Mutating a minibinder against a Rhodanobacter DUF1643 protein

The target was a DUF1643 domain-containing protein from an unclassified Rhodanobacter, and the binder was a 72-residue miniprotein.

Target sequence: MMSISPIDPSIRATIFSPDRMYRYALWREVDLLDSRYVLFICLNPSTAGELEDDPSVRRMVDFAKRWGFGALCVANLFAYCSTDPDVMKRAADPVGTFNDEWLVALASRASLVVAAWGKEGSHLSRADQVTELIPNLHCLVRNLDGSPRHPLYVRATTLPSPYP

Starting binder: MKEQFVVILHFKKAELAKPVVGFGEIDAPDEPFTIIYVFADEEEAKKAFDELKEKAKDLIESGEATIELEKL

A model of the two together, with the target as the first chain:
Amino acid sequence: MMSISPIDPSIRATIFSPDRMYRYALWREVDLLDSRYVLFICLNPSTAGELEDDPSVRRMVDFAKRWGFGALCVANLFAYCSTDPDVMKRAADPVGTFNDEWLVALASRASLVVAAWGKEGSHLSRADQVTELIPNLHCLVRNLDGSPRHPLYVRATTLPSPYP
Amino acid sequence: MKEQFVVILHFKKAELAKPVVGFGEIDAPDEPFTIIYVFADEEEAKKAFDELKEKAKDLIESGEATIELEKL
Repeated sequence: MMSISPIDPSIRATIFSPDRMYRYALWREVDLLDSRYVLFICLNPSTAGELEDDPSVRRMVDFAKRWGFGALCVANLFAYCSTDPDVMKRAADPVGTFNDEWLVALASRASLVVAAWGKEGSHLSRADQVTELIPNLHCLVRNLDGSPRHPLYVRATTLPSPYP
Repeated sequence: MKEQFVVILHFKKAELAKPVVGFGEIDAPDEPFTIIYVFADEEEAKKAFDELKEKAKDLIESGEATIELEKL
């Protein structure tokens, strides 16, 4: 494959609910010659539709590249879009009606699924719910309380290990 | 802030999206959704818009999909 196609959703696409209040998936291409992707499950979207990758996304792209995957997919415990985590926590439905269905669909085709939602994943029991829903989770590093650490705070050379 | 250009597609059902956006093997929920492609370059955005519009033309004519090009 000689060039990146902007039409392929695995390149640089974002999947939202119709009202765009919920972000279910963010895709970034790593290597067009490889169809395998890694799925990271983080806490919540930091921004919607941002052109430049924030430091977290850049770090996850680096992990995907180091591990030899062709693409990165990012999903979240809570799909509600907000720049303010306190607004997300107070939303009537921070998870999103179809978020679990998206999580299952994305995880079922991923070559590796990494939990990376941090300590706040315990909010509304979401970490436990998703851990039961998605088999064969991995993490980079566990925090002292056992939660899976966010990739921004982990050394670039870290390899994934089974989680919990 | 740099300018952003987006192509916004809305599908009434996920199954309708597969031929247009190439979800491949992912079994997305069969519900309406929006997919947004983000570009830094206006010409790339316009090219993508024209290609996606052509791929989705029958769905757009039937009202099962919509497509927009916006500058953010």

The site centred on the target strand from Ala13 to Phe16, which paired with the binder's second strand. Nearby, a long binder loop lay along the target helix bearing Trp102, Ala105 and Arg109, while other binder residues reached target Ile7, Pro18 and Leu51. All structures and outcomes were computed, and none was confirmed by experiment. Each step mutated the incumbent, the best binder so far, and was compared with it.

Step 1. Glu25Gln+Tyr37His gave a predicted loss. Binder Gln25 kept the backbone hydrogen bond to target Arg109 but lost the packing against it, along with the complementary charge. The smaller, more polar His37 still met target Ala13 but no longer Pro6 or Pro9. Either change could have been responsible, and neither was kept.

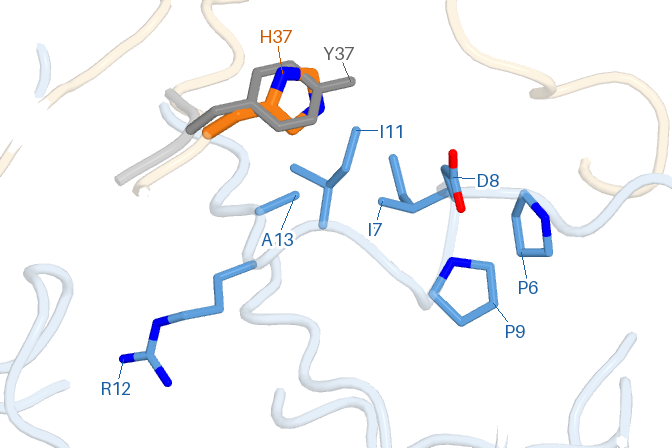
Tyr37His is shown near target Pro6, Pro9 and Ala13, with the old side chain gray, the new one orange and target residues blue. Dashes in these pictures mark polar contacts in a single prediction; some don't hold up in repeat predictions, and the text doesn't count them.

Step 2. Ile8Tyr+Phe39Trp was predicted to destabilize the complex greatly. Binder Tyr8 hydrogen-bonded to target Arg20, which isoleucine had only grazed, while Trp39, like the phenylalanine, hardly reached target Leu51. The pose shifted, and binder Leu52 left target Ile7. The larger rings may have been hard to accommodate despite the new bond. Both were discarded.

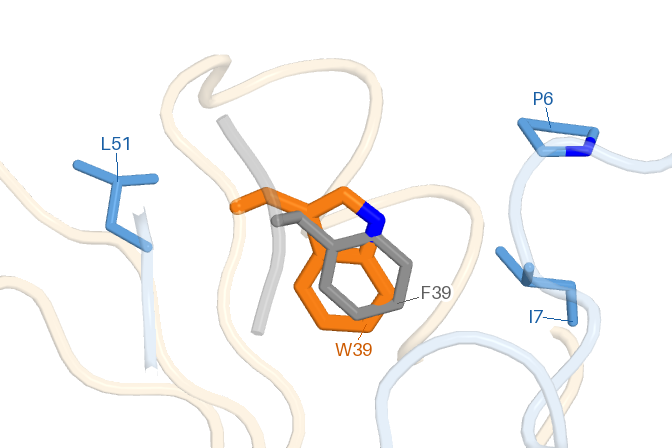
Phe39Trp is shown with target Pro6, Ile7 and Leu51.

Step 3. Ile26Leu+Tyr37Phe left the prediction essentially unchanged, so the incumbent stayed. In the binder loop, Leu26 retained target Ala105, Leu106 and Arg109 but lost Trp27 and the target's own Tyr37. On the binder strand, Phe37 kept only target Ala13. These conservative swaps preserved hydrophobic character, which may explain why thinner contacts were tolerated.

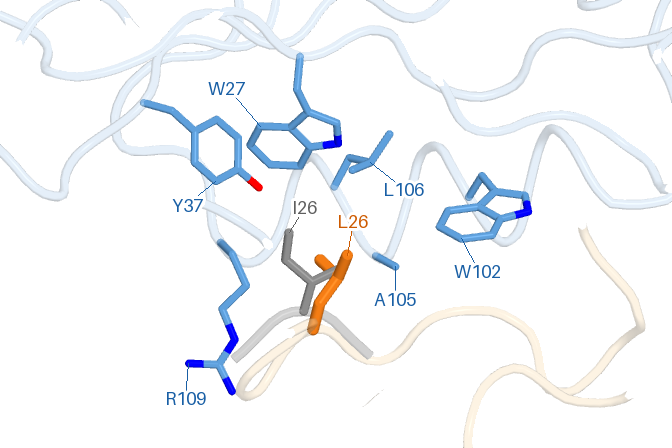
Ile26Leu is shown with target Trp27, Ala105, Leu106 and Arg109.

Step 4. A predicted loss followed Phe23Ile+Ile26Phe. Binder Phe23 had rested against target Ile15 and Trp102, whereas isoleucine only brushed Ile15. Phe26 reached target Trp102 but gave up target Tyr37. Moving the aromatic ring along the loop apparently did not replace its contribution at position 23, although the effects could not be separated. The pair was dropped.

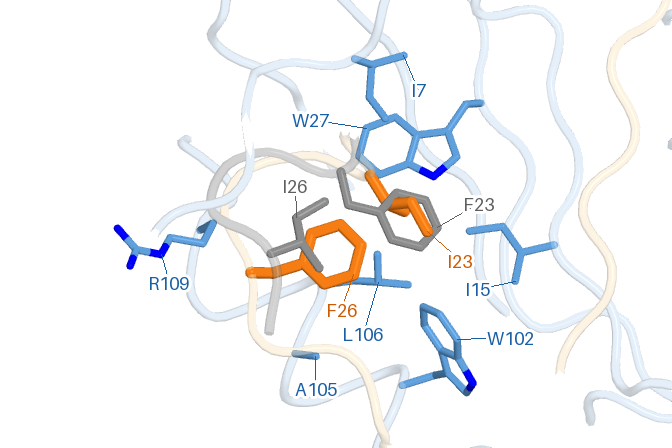
Ile26Phe and Phe23Ile are shown with target Ile15, Trp27, Trp102 and Arg109.

Step 5. Glu31Ser produced a predicted gain and became the incumbent. Both side chains lay against target Phe98, but with serine the neighbouring binder Pro32 also met target Pro18, while binder Ile26 lost target Leu106. A small, uncharged residue may have let the loop settle more comfortably beside the aromatic surface than a long carboxylate did.

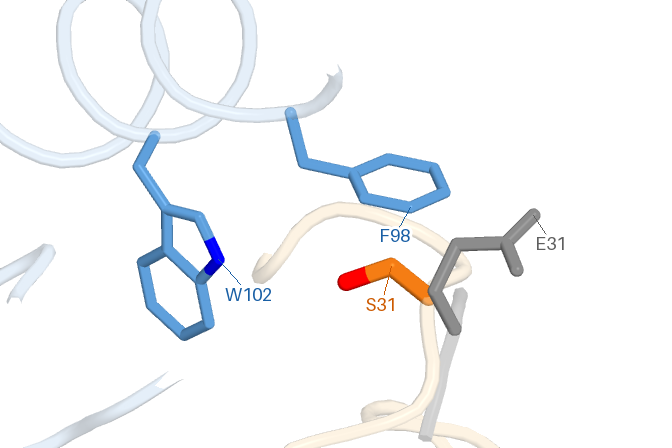
Glu31Ser is shown with target Phe98 and Trp102.

Step 6. Tyr37Leu was predicted to destabilize the complex and was set aside. In the new incumbent, binder Tyr37 touched target Ile11 and Ala13, and leucine did the same. The only contact lost was between binder Ile35 and target Ala13, so the contacts explained little of the result.

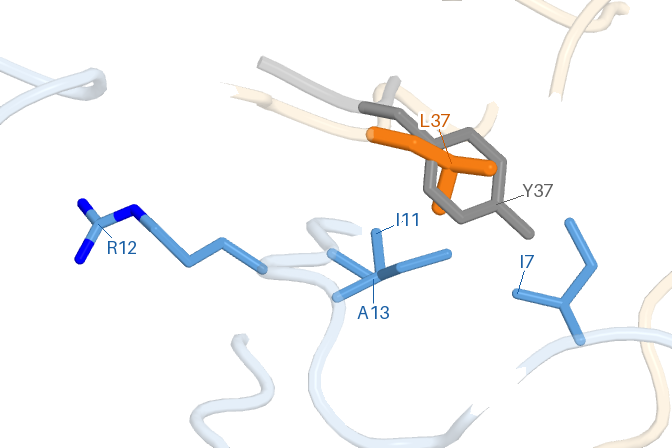
Tyr37Leu is shown with target Ile11 and Ala13.

Step 7. Phe23Tyr brought a predicted loss, leaving the incumbent in place. Binder Phe23 had sat against target Ile15, but tyrosine only skimmed Ile15 and Trp102. Since the sole difference was a hydroxyl, this hydrophobic patch seemed poorly suited to the extra length or polarity.

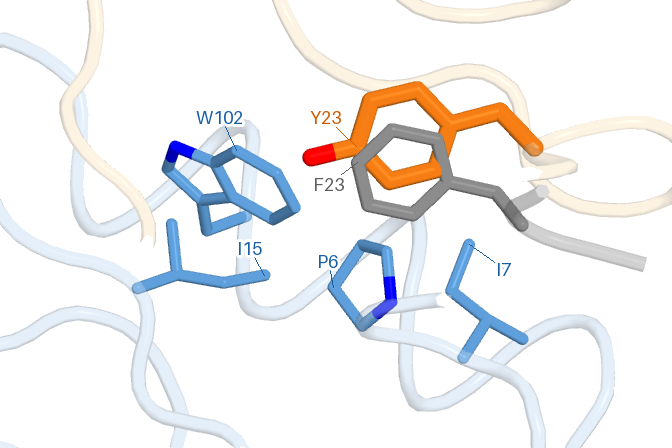
Phe23Tyr is shown with target Ile15 and Trp102.

Step 8. For Phe23Asp+Gly24Pro, the predicted loss was large. Binder Asp23 abandoned target Ile15 and found no lasting partner. Pro24 met target Ile7, where glycine had made no consistent contact, but binder Glu25 lost its salt bridge to target Arg109. Putting a charge by a hydrophobic patch and stiffening the loop were both plausible causes, and neither mutation was retained.

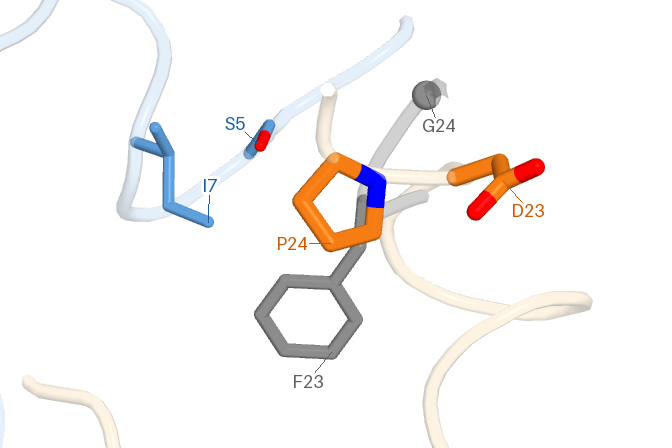
Phe23Asp and Gly24Pro are shown with target Ser5 and Ile7, the old binder laid onto the new pose.

Step 9. Gly22Thr made no appreciable predicted difference and was not adopted. Binder Gly22 had just grazed target Ser5, whereas threonine touched Pro6 and Asp8 and formed a backbone hydrogen bond with Ile7. Binder Lys55 also engaged target Ile4 and Ser5. Extra contact with this possibly mobile N-terminal stretch thus brought no evident benefit.

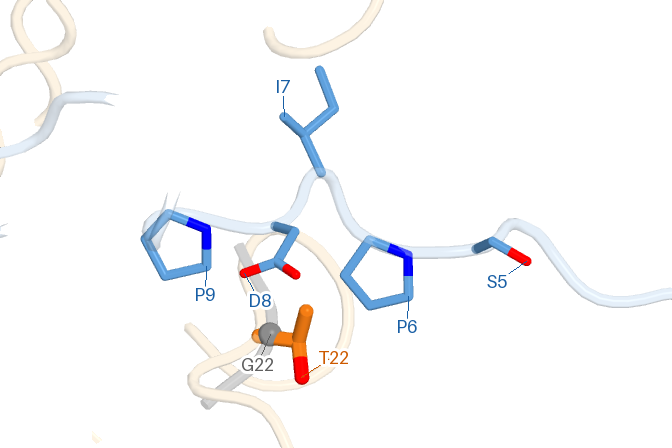
Gly22Thr is shown with target Ser5 through Pro9.

Step 10. Pro29Ile led to a predicted loss and was rejected. Isoleucine kept the proline's contacts with target Glu101 and Trp102 and added Ala105. However, binder Ile26 lost target Trp27 and Arg109, and binder Ala28 lost Trp102. Proline restricts the backbone, so it may have been holding its neighbours against the helix.

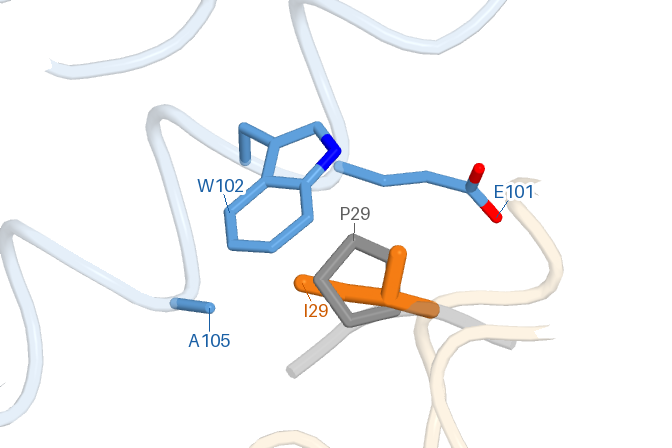
Pro29Ile is shown with target Glu101, Trp102 and Ala105.

Step 11. Gly24Phe+Asp27Met was predicted to destabilize the complex severely. Binder Phe24 took over target Ile15 as Phe23 lost it, and binder Glu25 lost its backbone hydrogen bond to target Arg109. Met27 stayed as marginal to target Ala105 as aspartate had been. Replacing glycine may have rearranged the loop, though that mutation was not isolated. The incumbent remained.

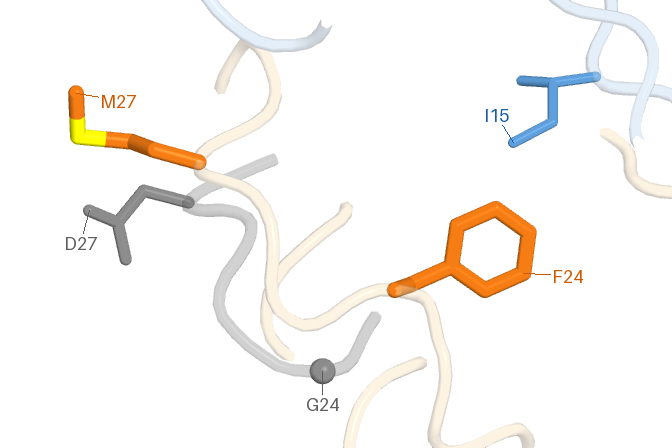
Gly24Phe and Asp27Met are shown with target Ile15, the old binder laid onto the new pose.

Step 12. Phe39Asp caused a large predicted loss and was discarded. Binder Phe39, on the second strand, had touched target Ile11. With aspartate the complex could not be modelled reliably, so no new contacts could be read. The ring may have supported the binder's own hydrophobic core, a role that a short, charged side chain would fill poorly.

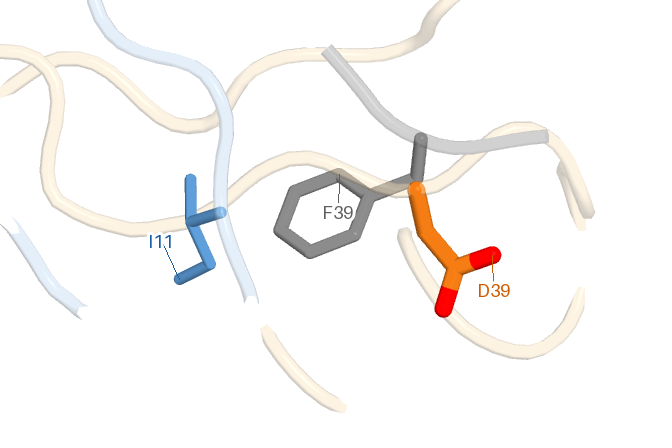
Phe39Asp is shown with target Ile11, the variant laid onto the earlier design's pose.

Step 13. Phe33Ile+Ile36Val was predicted to stabilize the complex, and both joined Ser31 in the incumbent. Binder Ile33 kept target Ile15 and Trp102 and added Tyr24. Val36 preserved the backbone bond to target Thr14 and the contact with Phe16, but released Arg20. Binder Ala14 now met target Trp102, and Ser31 hydrogen-bonded to it. Smaller β-branched residues, which suit strands, may have allowed a closer fit, but neither could be credited alone.

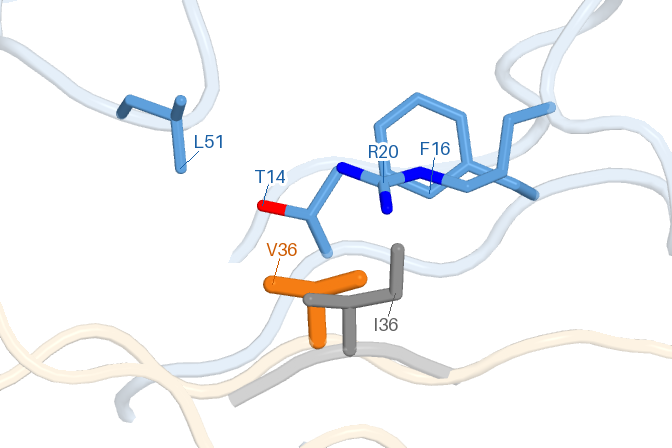
Ile36Val is shown with target Thr14, Phe16, Arg20 and Leu51.

Step 14. Tyr37Leu+Asp50Glu was roughly neutral in the prediction and was not kept. Binder Leu37 held target Ala13 and traded Pro9 for Ile7, while position 50, on the second helix, stayed off the interface. The salt bridge from binder Glu25 to target Arg109 disappeared. Given step 6, the predicted cost of leucine seemed to depend on the surrounding sequence.

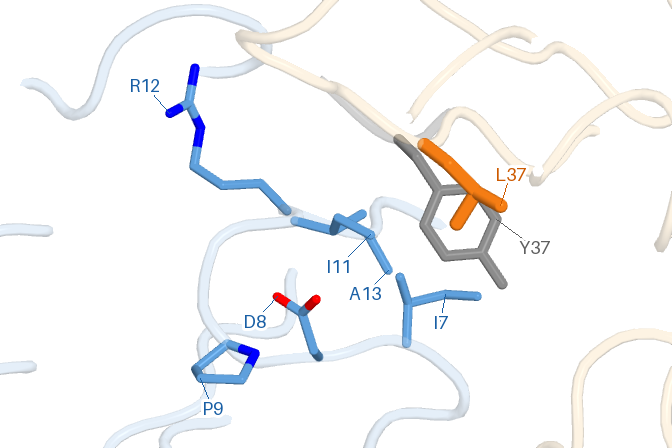
Tyr37Leu is shown with target Ile7, Pro9 and Ala13.

Step 15. Ile33Leu resulted in a predicted loss, so isoleucine stayed. Leucine left the cluster of target Ile15, Tyr24 and Trp102 and only brushed Phe16 and Pro18. The contacts of binder Ala14 and Ser31 with target Trp102 also vanished. Because the two residues are isomers, side-chain shape appeared to matter here beyond hydrophobicity.

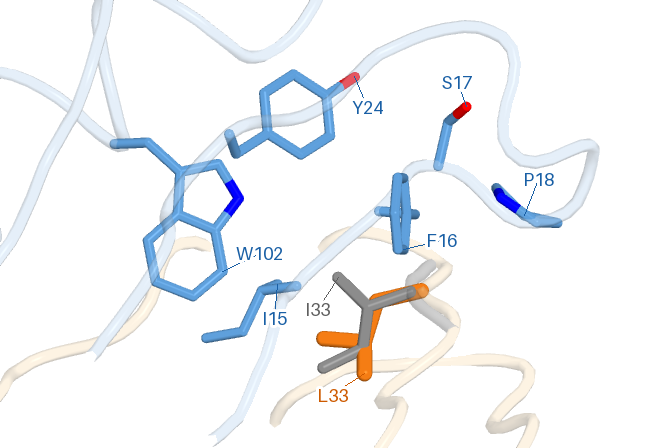
Ile33Leu is shown with target Ile15, Phe16, Pro18, Tyr24 and Trp102.

Step 16. With Ile26Met+Glu51Asp, the prediction scarcely moved, and the incumbent stood. Binder Met26 added target Ala105 and Leu106 to the isoleucine's contact with Arg109, while the shorter Asp51 on the second helix lost target Ile7. The changes may have offset each other, or both may have been unimportant.

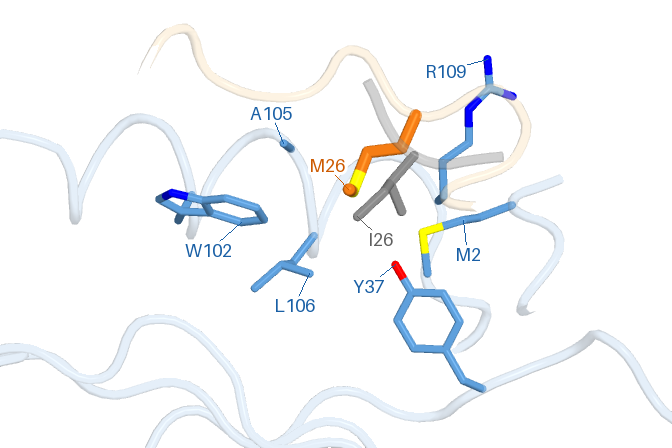
Ile26Met is shown with target Ala105, Leu106 and Arg109.

Step 17. Ala48Ser+Lys55Leu yielded no clear predicted gain or loss and was not carried forward. On the binder's second helix, the more polar Ser48 lost target Ile7, and Leu55 met target Ile4 where lysine had grazed Ser5. Binder Glu25 again lost its salt bridge to target Arg109, suggesting that this ion pair was dispensable.

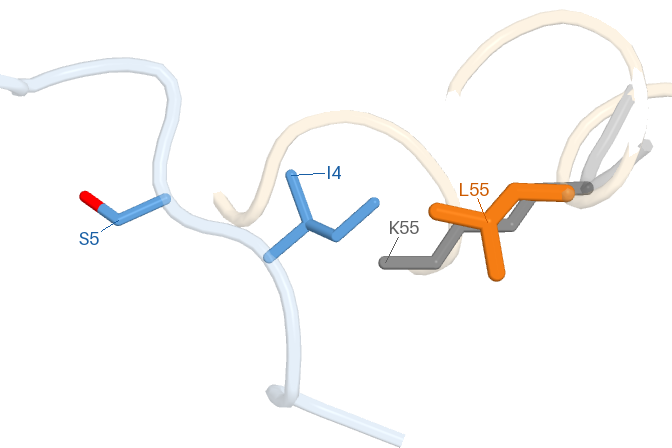
Lys55Leu is shown with target Ile4 and Ser5.

Step 18. Asp27Asn had a negligible predicted effect, and aspartate remained. Both binder side chains made only glancing contact with target Ala105, so the charge at this loop position seemed to contribute little.

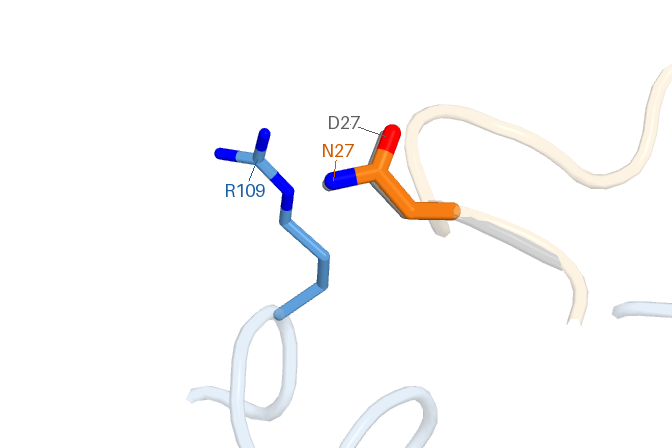
Asp27Asn is shown with target Arg109.

Step 19. Val21Met+Pro29Trp incurred a large predicted loss and was dropped. On the binder's first helix, Met21 gave up the valine's contact with target Pro9 and only skimmed Pro6. Trp29 kept target Trp102 and Ala105 but lost Glu101, and binder Glu25 and Ile26 no longer leaned on Arg109. The loosened loop echoed step 10, although Met21 may have contributed.

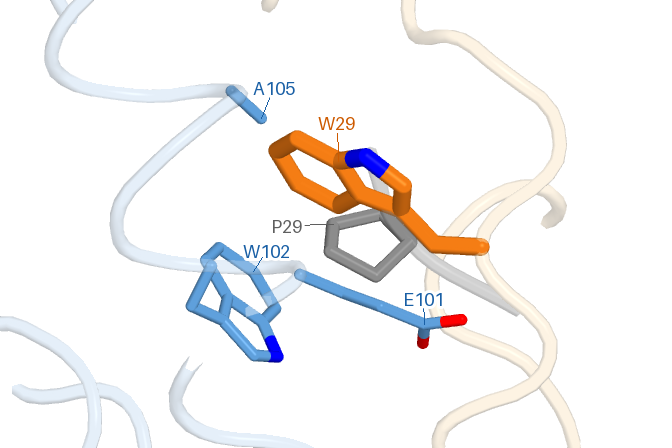
Pro29Trp is shown with target Glu101, Trp102 and Ala105.

The best design overall was the incumbent from step 13, carrying Glu31Ser+Phe33Ile+Ile36Val. It showed a large predicted gain over the start, with a confidently modelled interface.

Final binder: MKEQFVVILHFKKAELAKPVVGFGEIDAPDSPITIVYVFADEEEAKKAFDELKEKAKDLIESGEATIELEKL

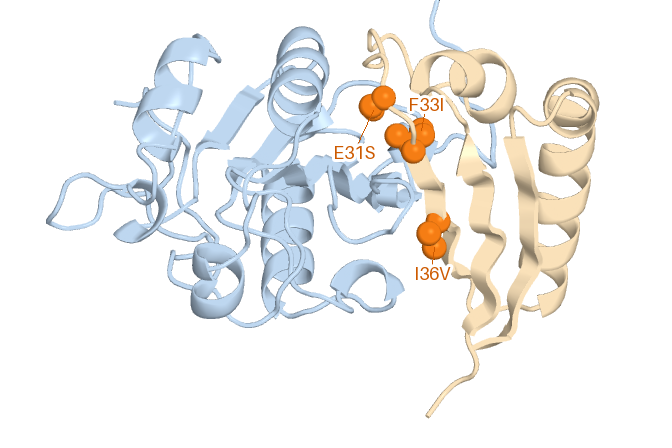
The final complex is shown with the target pale blue, the binder pale orange and the side chains that differ from the start as orange spheres.

The predictions favored a binder that paired with the target strand, through backbone bonds from binder Thr34 to target Phe16 and from binder Val36 to target Thr14, and covered the hydrophobic patch around target Ile15 and Trp102. That patch was best served by binder Phe23 and β-branched Ile33, the latter introduced together with Val36. Along the target helix, the predictions favored a small, polar Ser31 beside Phe98 and Trp102, and a rigid Pro29 against Glu101, Trp102 and Ala105.

Binder position 26 appeared to accept several aliphatic residues near target Arg109, and an aromatic ring was the safer choice at position 37. Added contacts with the target's N-terminal stretch brought no clear predicted gain. The changes to avoid, on these predictions, were polar groups at binder position 23, leucine at 33, loss of the proline at 29 and aspartate in place of Phe39. Replacing binder Gly24 or enlarging Phe39 also looked risky, though each was tried only alongside another mutation.